Antibody Fv candidates against a Flavihumibacter cupin type-2 domain protein

The target is a cupin type-2 domain-containing protein from Flavihumibacter, and the sequence used here may be only one domain of it. Cupins are small proteins built around a β-barrel.

Target sequence: MLHLNDIPAKEFLPGLFGKMLHGESSTLGVWEIRKGAVIPEHSHVNEQITYITEGELQMTIGGKTTVFGPGNVQVIPPNVPHSGLALTDCRVIDSWTPVREAYR

The binder is an antibody Fv, one heavy-chain and one light-chain variable domain. Residue numbers run sequentially along each chain shown and do not follow an antibody numbering scheme.

Starting design: VH: QVQLEQSGAEVKKPGSSVKVSCKASGPNFIYHPLSWVRQAPGQGLEWMGRIFAVVGLANYAQKFQGRVTFTADKSTATSYMELRSLKSEDTAVYYCARMISDILIIIFDVWGLGTTVTVSS VL: DIVMTQSPLSLPVIPGEPASISCRSSQSLVKGSYYNLLDWYLQKPGQSPQLLIYLVSKLASGVPDRFSGSGSGTDFTLTISRVEAEDVGVYYCLQANHTPPFTFGGGTKLEIK

Predicted structure:
């Protein structure tokens, strides 16, 4: 059993601080995102499920822009391009299947 | 193995349009973005833009914005680049290139053989 | 747009000797990303470009270890420790620093003396 405090945080991009837990088949990411942080447009083979726990995150998914607030959940299908802009400080939980090798 | 098969050479007049095709052979066509890159005679490579075929979403270099359209047909595993209002300086070899386009890695890992487009009066 | 400047434009070499190609960006490639998304491509005579090096220094599959890449920020170098006849062609750097447009350097033609 791990506690999030035992997982080292990494600043993956400016203002994007993540803790990653890699299983055999999936990855769980716990993000703290600073207001104004930009998540560039990208795609990957992993199916992603995004859950906003705090703040407002503007996401563009497959060309459609929506503002996500606390309690919003979204499946991002494999290979669908997506980007983000934090309108406030945010806390976000992501899951990826298969394992998000790029973040190891 | 993925291979990209491009349509044949074209000779066009100024003011007309050209539509170049790029057909992927092998799996995963819808899983990878595709870039278009051109090379004028004796000159270097110029990135024109990319398309995420899974949703048909394209980004164009500013120089081509308004003159170029990328499309993709998932059923035939074929992408298209249409360049309109052709000028003599559009004479070039046009390449399609498959991408990995992720946060920590952006590469062109498979290239087509190129399509020569000649624009002359 | 980020401008990529390569030097030299032409690089004649004697087989067996080293070669070095410079690529300089108009702004730092770690601005906003912490990662230098800088690649090198080789276009052999009569062929399409092919990936040689990515992430500054990582060799693409099948690329011999006589090729290496280094640099960060604005200054990047491709080095060939011992040039072979099959290495002739035009070398291009590419910056793909997250947000389009992605831009190539002007190219360096490597040729055998």
């Amino acid at each position: 059993m791990l506690h999030l405090n035992d997982i080292p945080a990494k600043e993956f991009l400016p203002g994007l601080f993540g803790k990653m837990l890699h299983g055999e088949s999936s990855t769980l990411g716990v993000w703290e995102i600073r207001k104004g942080a930009v998540i560039p447009e990208h795609s990957h083979v992993n199916e992603q499920i995004t859950y906003i726990t705090e703040g407002e995150l503007q996401m563009t998914i497959g060309g459609k822009t929506t503002v996500f607030g606390p309690g919003n959940v979204q499946v991002i299908p494999p290979n669908v391009p997506h980007s983000g802009l934090a309108l406030t400080d945010c806390r976000v939980i992501d899951s990826w299947t298969p394992v998000r090798e790029a973040y190891r | 193995q993925v291979q990209l098969e491009q349509s044949g050479a074209e000779v066009k007049k100024p003011g007309s349009s050209v539509k170049v095709s790029c057909k992927a052979s092998g799996p995963n066509f819808i899983y990878h973005p595709l870039s278009w890159v051109r090379q004028a005679p004796g000159q270097g490579l110029e990135w024109m833009g990319r398309i995420f075929a899974v949703v048909g979403l394209a980004n164009y270099a500013q120089k081509f914005q308004g003159r170029v359209t990328f499309t993709a047909d998932k059923s035939t595993a074929t992408s298209y680049m249409e360049l309109r209002s052709l000028k003599s300086e559009d004479t070039a070899v046009y390449y399609c290139a498959r991408m990995i386009s992720d946060i920590l890695i952006i590469i062109f890992d498979v290239w087509g053989l190129g399509t020569t487009v000649t624009v002359s009066s | 747009d980020i401008v990529m400047t390569q030097s030299p434009l032409s690089l004649p070499v004697i087989p067996g000797e080293p070669a070095s190609i410079s690529c300089r960006s108009s702004q730092s490639l770690v601005k906003g990303s912490y990662y230098n998304l800088l690649d090198w491509y080789l276009q052999k005579p009569g062929q399409s470009p092919q990936l040689l090096i990515y992430l500054v220094s990582k060799l693409a599959s099948g690329v011999p270890d006589r090729f290496s890449g280094s640099g960060s920020g604005t200054d990047f170098t491709l080095t060939i420790s011992r040039v072979e006849a099959e290495d002739v062609g035009v070398y291009y750097c590419l910056q793909a620093n997250h947000t389009p447009p992605f831009t190539f350097g002007g190219g360096t033609k490597l040729e055998i003396k």

Structures and outcomes on this page are all computed; nothing has been measured, so whether any candidate really binds is unknown.

The site combines an oily strand stretch (F12, L13, L16) and Y103 with charged and polar neighbors: K10, E11, E41, H42, S43 and R100. Loops carrying G62, G63, N79, V80 and P81 form another side of it. In the starting design, heavy-chain R50 forms a salt bridge with target E41, and heavy-chain D102 forms one with target R100. Between these, heavy-chain I103 packs against L13, P40 and H42. The light chain reaches K10, E11, L13 and P14 through Y34 and Y35, and P40 through H98. Each candidate below is compared with the reference, meaning the best design so far.

The first candidate is heavy-chain V54P + light-chain H98G. Predicted affinity decreases sharply, and the starting design remains the reference. V54 packs on target N79 and H98 on target P40; in the candidate, neither new residue is placed reliably by the model. Glycine has no side chain with which to replace the histidine's packing, which may contribute, but the pair cannot be separated.

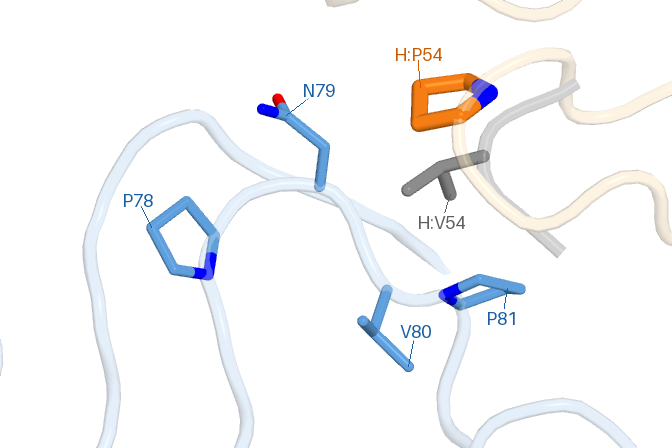
Close-up of heavy-chain V54P, with the old side chain in gray, the new one in orange and target residues P78, N79, V80 and P81 in blue. Dashes in these pictures mark polar contacts in a single prediction; the description keeps to bonds found in a majority of the models.

Next comes heavy-chain R50E + light-chain Y34K, a large predicted loss; the reference is unchanged. R50 pairs with target E41, whereas E50 brings a second negative charge close to it. Light-chain Y34 packs on target E11, L13 and P14 and hydrogen-bonds to E11, while K34 holds no lasting contact. Repulsion at E41 is a likely part of the loss, though the two substitutions arrive together.

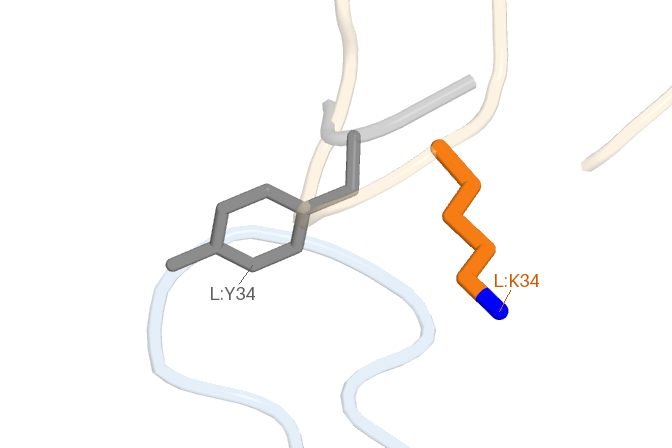
Close-up of light-chain Y34K, with the old binder laid onto the new pose and no target residue close enough to be drawn.

Heavy-chain D102E + light-chain S33Y comes out behind in the prediction, by a plain margin, and is not carried forward. E102 keeps the salt bridge with target R100. S33 only grazes target L13 and P14, while Y33 packs on P14, G36 and A37. Elsewhere, heavy-chain F52 loses S43, heavy-chain L104 loses Y103, and light-chain Y34 loses its hydrogen bond to E11. The bulkier tyrosine may disturb its surroundings, but the longer acid could also matter.

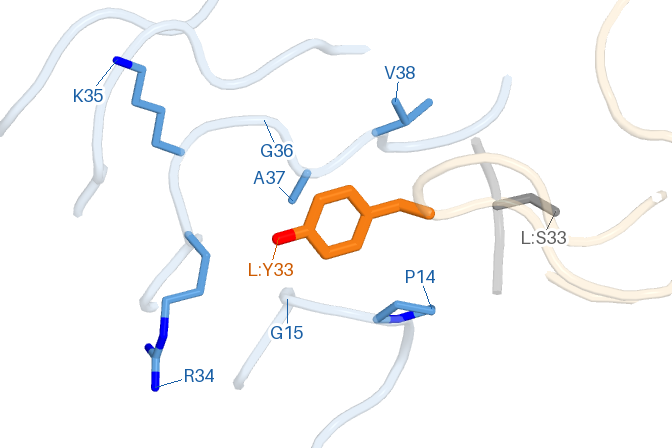
Close-up of light-chain S33Y, with the old binder laid onto the new pose and target residues P14, G15, R34, K35, G36, A37 and V38.

Heavy-chain D102S stands alone in its candidate. It is expected to hurt badly, and the reference stays as it was. D102 forms the salt bridge with target R100; S102 has no reliably modeled position. Serine is uncharged, so it cannot replace that ionic pairing, which probably accounts for at least part of the loss.

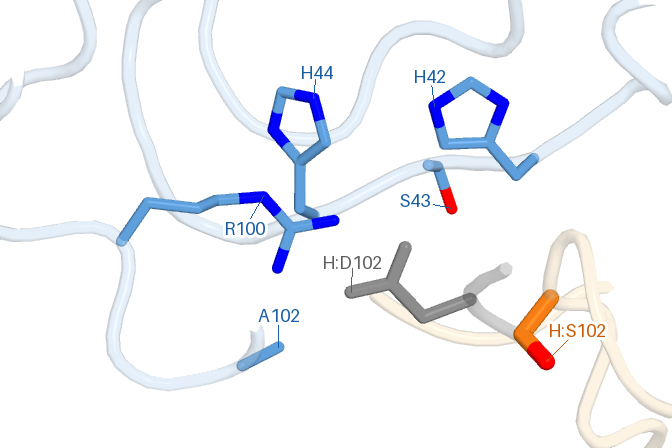
Close-up of heavy-chain D102S, with target residues H42, S43, H44, R100 and A102.

With heavy-chain I103L, predicted affinity increases, and this candidate becomes the reference. I103 packs on target L13, P40 and H42; L103 keeps L13 and H42 but no longer packs on P40. Both side chains are oily and of similar size, so the character of the contact is preserved. The contact list does not show why leucine comes out ahead; its different branching may simply fit better.

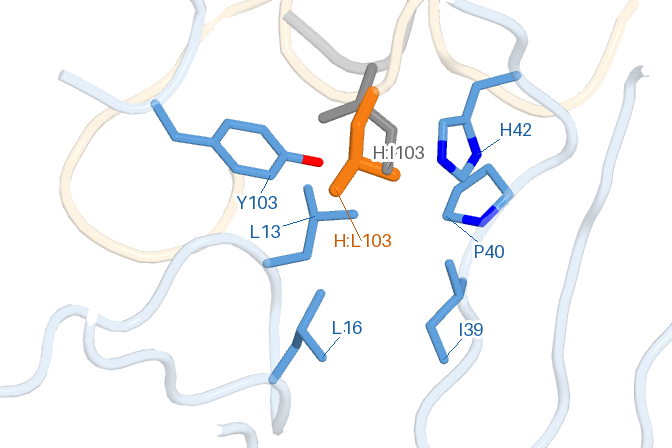
Close-up of heavy-chain I103L, with target residues L13, L16, I39, P40, H42 and Y103.

Heavy-chain L103W replaces that leucine and brings a steep predicted loss, so L103 stays in the reference. Where L103 packs on target L13 and H42, W103 covers F12, L13, L16 and Y103. The wider oily contact comes with losses elsewhere: heavy-chain F52 leaves S43, heavy-chain L104 leaves Y103, and light-chain Y35 gives up its hydrogen bond to K10, packing on L13 instead. Tryptophan is probably too large here to leave its neighbors undisturbed.

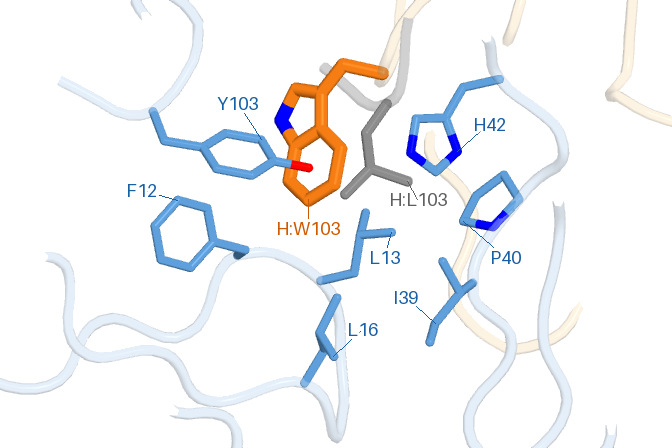
Close-up of heavy-chain L103W, with target residues F12, L13, L16, I39, P40, H42 and Y103.

Heavy-chain S101L is expected to hurt, though less drastically, and is dropped. S101 and L101 both make a backbone-to-backbone hydrogen bond with target S43, so that link survives. What disappears is the packing of heavy-chain F52 on S43 and of heavy-chain L103 on L13. A likely reason is that the larger, oily side chain adds no contact of its own while unsettling these neighbors.

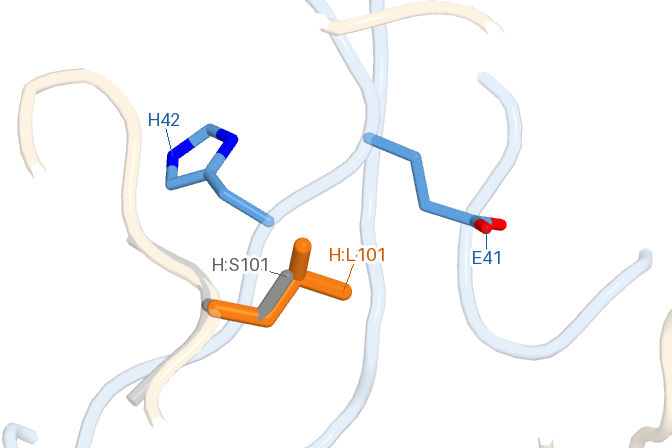
Close-up of heavy-chain S101L, with target residues E41 and H42.

At the same position, heavy-chain S101N comes out ahead in the prediction and becomes the new reference. The backbone link to target S43 is retained, as it was with serine. In addition, the N101 side chain hydrogen-bonds to the backbone of target E41. Asparagine's polar side chain can form such a bond, which plausibly explains the gain.

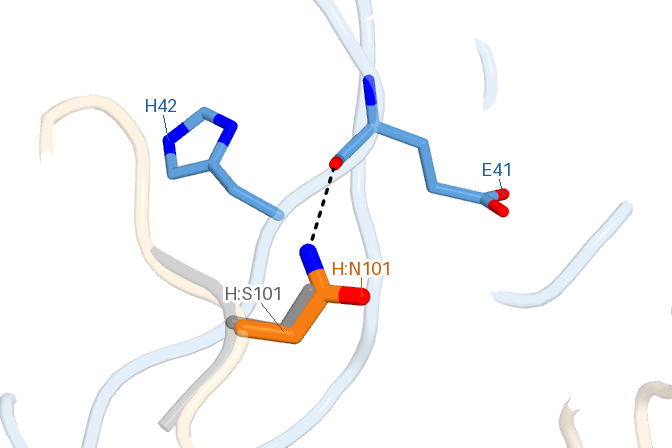
Close-up of heavy-chain S101N, with target residues E41 and H42.

Heavy-chain P33A + heavy-chain D102A gives a large predicted loss, and the reference does not move. P33 sits lightly against target S43, and A33 makes no lasting contact. D102 has its salt bridge with target R100, while A102 keeps only a hydrogen bond from its own backbone to R100. The missing negative charge is the likelier cause, in line with D102S, although P33A may add to it.

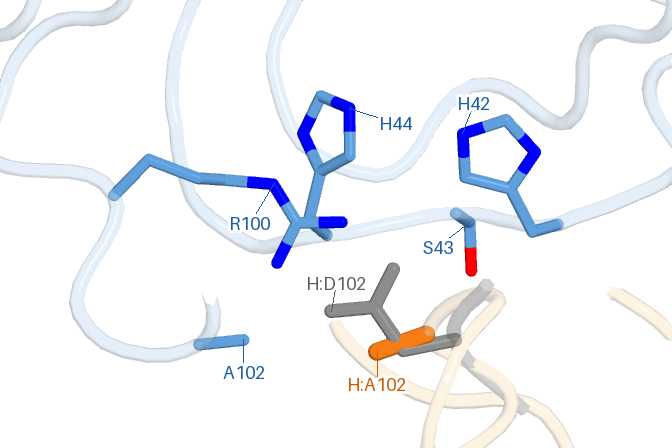
Close-up of heavy-chain D102A, with target residues H42, S43, H44, R100 and A102.

Heavy-chain V54A + light-chain Y35D is a predicted gain, and both substitutions enter the reference. In the design it replaces, V54 only skims target N79, V80 and P81; A54 packs on N79. Light-chain Y35 hydrogen-bonds to K10, whereas D35 has no lasting target contact. New light-chain packing appears around it: V30 on P14, Y34 on F12 and H98 on L13. These shifts may outweigh the lost hydrogen bond, but neither substitution can be credited separately.

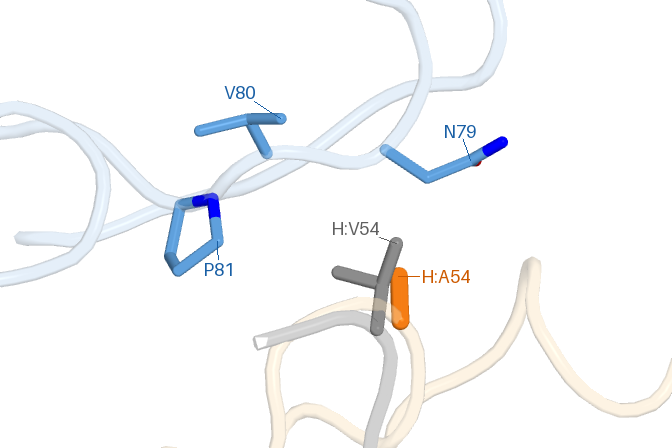
Close-up of heavy-chain V54A, with target residues N79, V80 and P81.

For heavy-chain L104Y, predicted affinity decreases by a wide margin, and L104 is kept. L104 and Y104 both pack on target F12 and Y103, so the direct contacts do not account for the drop. Heavy-chain L103 gains P40, but heavy-chain L57 loses G62, and light-chain V30 and H98 lose P14 and L13. The larger, more polar tyrosine may suit this oily spot less well, at the expense of those contacts.

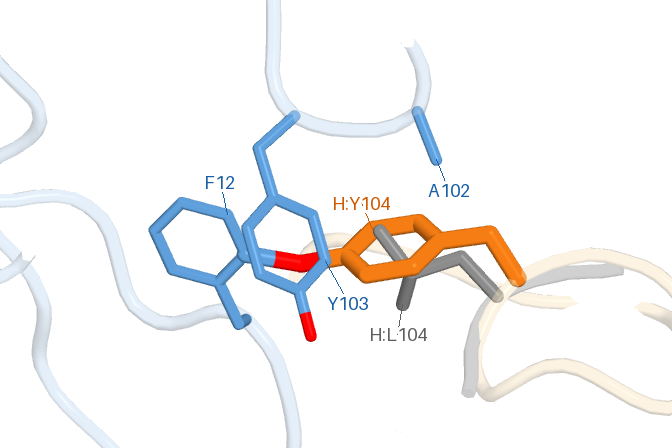
Close-up of heavy-chain L104Y, with target residues F12, A102 and Y103.

Heavy-chain L103G is another candidate with a severe predicted loss, and it is set aside. L103 packs on target L13 and H42; G103 has only weak contact with L13, H42 and R100. Heavy-chain D102 also loses its salt bridge with R100, keeping a hydrogen bond from its backbone, while heavy-chain N101 and L104 gain packing on H42 and A102. Glycine lacks the oily side chain that fills this place, which is the probable reason.

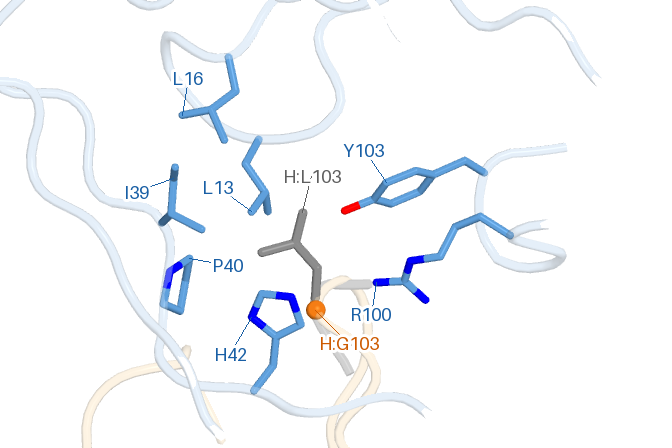
Close-up of heavy-chain L103G, with target residues L13, L16, I39, P40, H42, R100 and Y103.

Heavy-chain R50G + heavy-chain L103I falls far behind in the prediction, leaving the reference untouched. R50 holds the salt bridge with target E41, and G50 has no lasting contact. I103 packs on L13 and H42 just as L103 does. The hydrogen bond from heavy-chain N101 to the E41 backbone is also lost, as is light-chain V30's packing on P14. The absent positive charge looks like the larger problem, but this pair alone does not prove it.

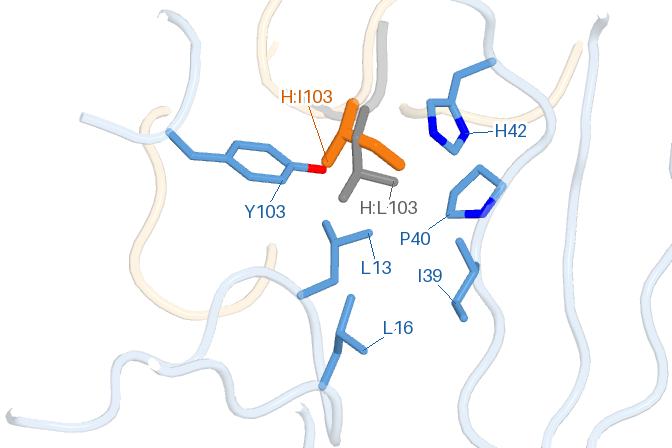
Close-up of heavy-chain L103I, with target residues L13, L16, I39, P40, H42 and Y103.

Heavy-chain R50I alters position 50 alone and is also expected to hurt severely; R50 remains. The salt bridge with target E41 goes, and I50 makes no lasting contact in its place. Heavy-chain N101 again loses its hydrogen bond to the E41 backbone. New packing of heavy-chain Y31 on V45 and a hydrogen bond from heavy-chain N59 to E41 do not make up the difference. An oily side chain cannot pair with the glutamate's charge, the simplest explanation.

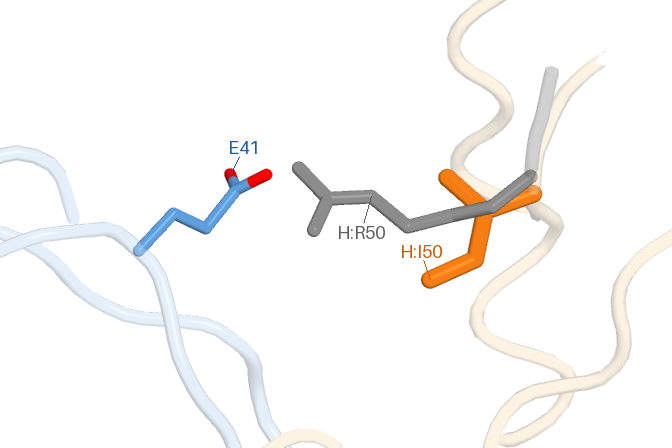
Close-up of heavy-chain R50I, with target residue E41.

The last candidate, light-chain Y34R + light-chain T99S, suffers a large predicted loss, and the reference stands. Y34 packs on target K10 and F12; R34 still packs on F12 but sets a positive charge near that of K10. T99 lightly touches P40, and S99 has no lasting contact. Heavy-chain L57 and light-chain V30 also lose G62 and P14. Repulsion from K10 is a plausible cause, with T99S a possible minor contributor.

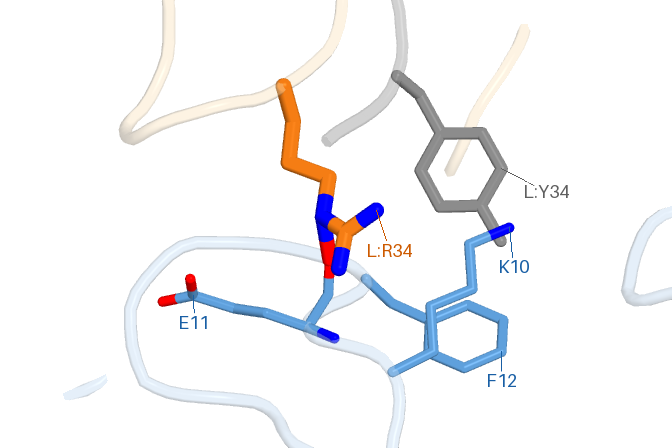
Close-up of light-chain Y34R, with the old binder laid onto the new pose and target residues K10, E11 and F12.

The best design overall carries heavy-chain V54A, S101N and I103L with light-chain Y35D. Its predicted affinity is far better than that of the starting design, and its interface is modeled with confidence.

Final design: VH: QVQLEQSGAEVKKPGSSVKVSCKASGPNFIYHPLSWVRQAPGQGLEWMGRIFAAVGLANYAQKFQGRVTFTADKSTATSYMELRSLKSEDTAVYYCARMINDLLIIIFDVWGLGTTVTVSS VL: DIVMTQSPLSLPVIPGEPASISCRSSQSLVKGSYDNLLDWYLQKPGQSPQLLIYLVSKLASGVPDRFSGSGSGTDFTLTISRVEAEDVGVYYCLQANHTPPFTFGGGTKLEIK

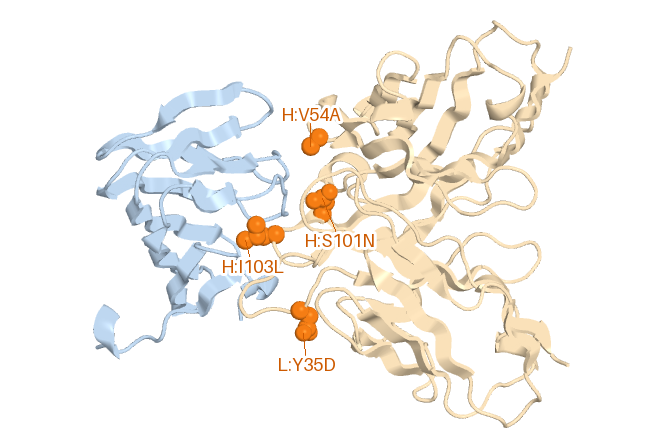
The whole final complex, with the target in pale blue, the binder in pale orange and the side chains that differ from the start as orange spheres.

The predictions favor a binder that matches this target's charges on both sides of an oily center. Heavy-chain position 50 needs a positive side chain for E41: isoleucine alone loses heavily, and glutamate and glycine do so in pairs. Heavy-chain position 102 needs a negative one for R100. Serine fails there alone and alanine in a pair, while glutamate keeps the bridge but is untested by itself.

Between them, heavy-chain position 103 favors a mid-sized oily residue against L13 and H42. Leucine is preferred to isoleucine, tryptophan appears too large and glycine too small. Leucine at heavy-chain position 104 suits F12 and Y103 better than tyrosine. At heavy-chain position 101, a small polar side chain that can reach the E41 backbone is favored over a bulky oily one.

The light-chain lessons are less certain. Tyrosine at position 34 packs on K10 and F12, and the candidates with lysine or arginine there both lose, though each has a second substitution. Adding positive charge near K10 is therefore best avoided. Alanine at heavy-chain position 54 and aspartate at light-chain position 35 are favored only as a pair, and the cautions about proline at 54 and glycine at light-chain position 98 likewise rest on one shared candidate.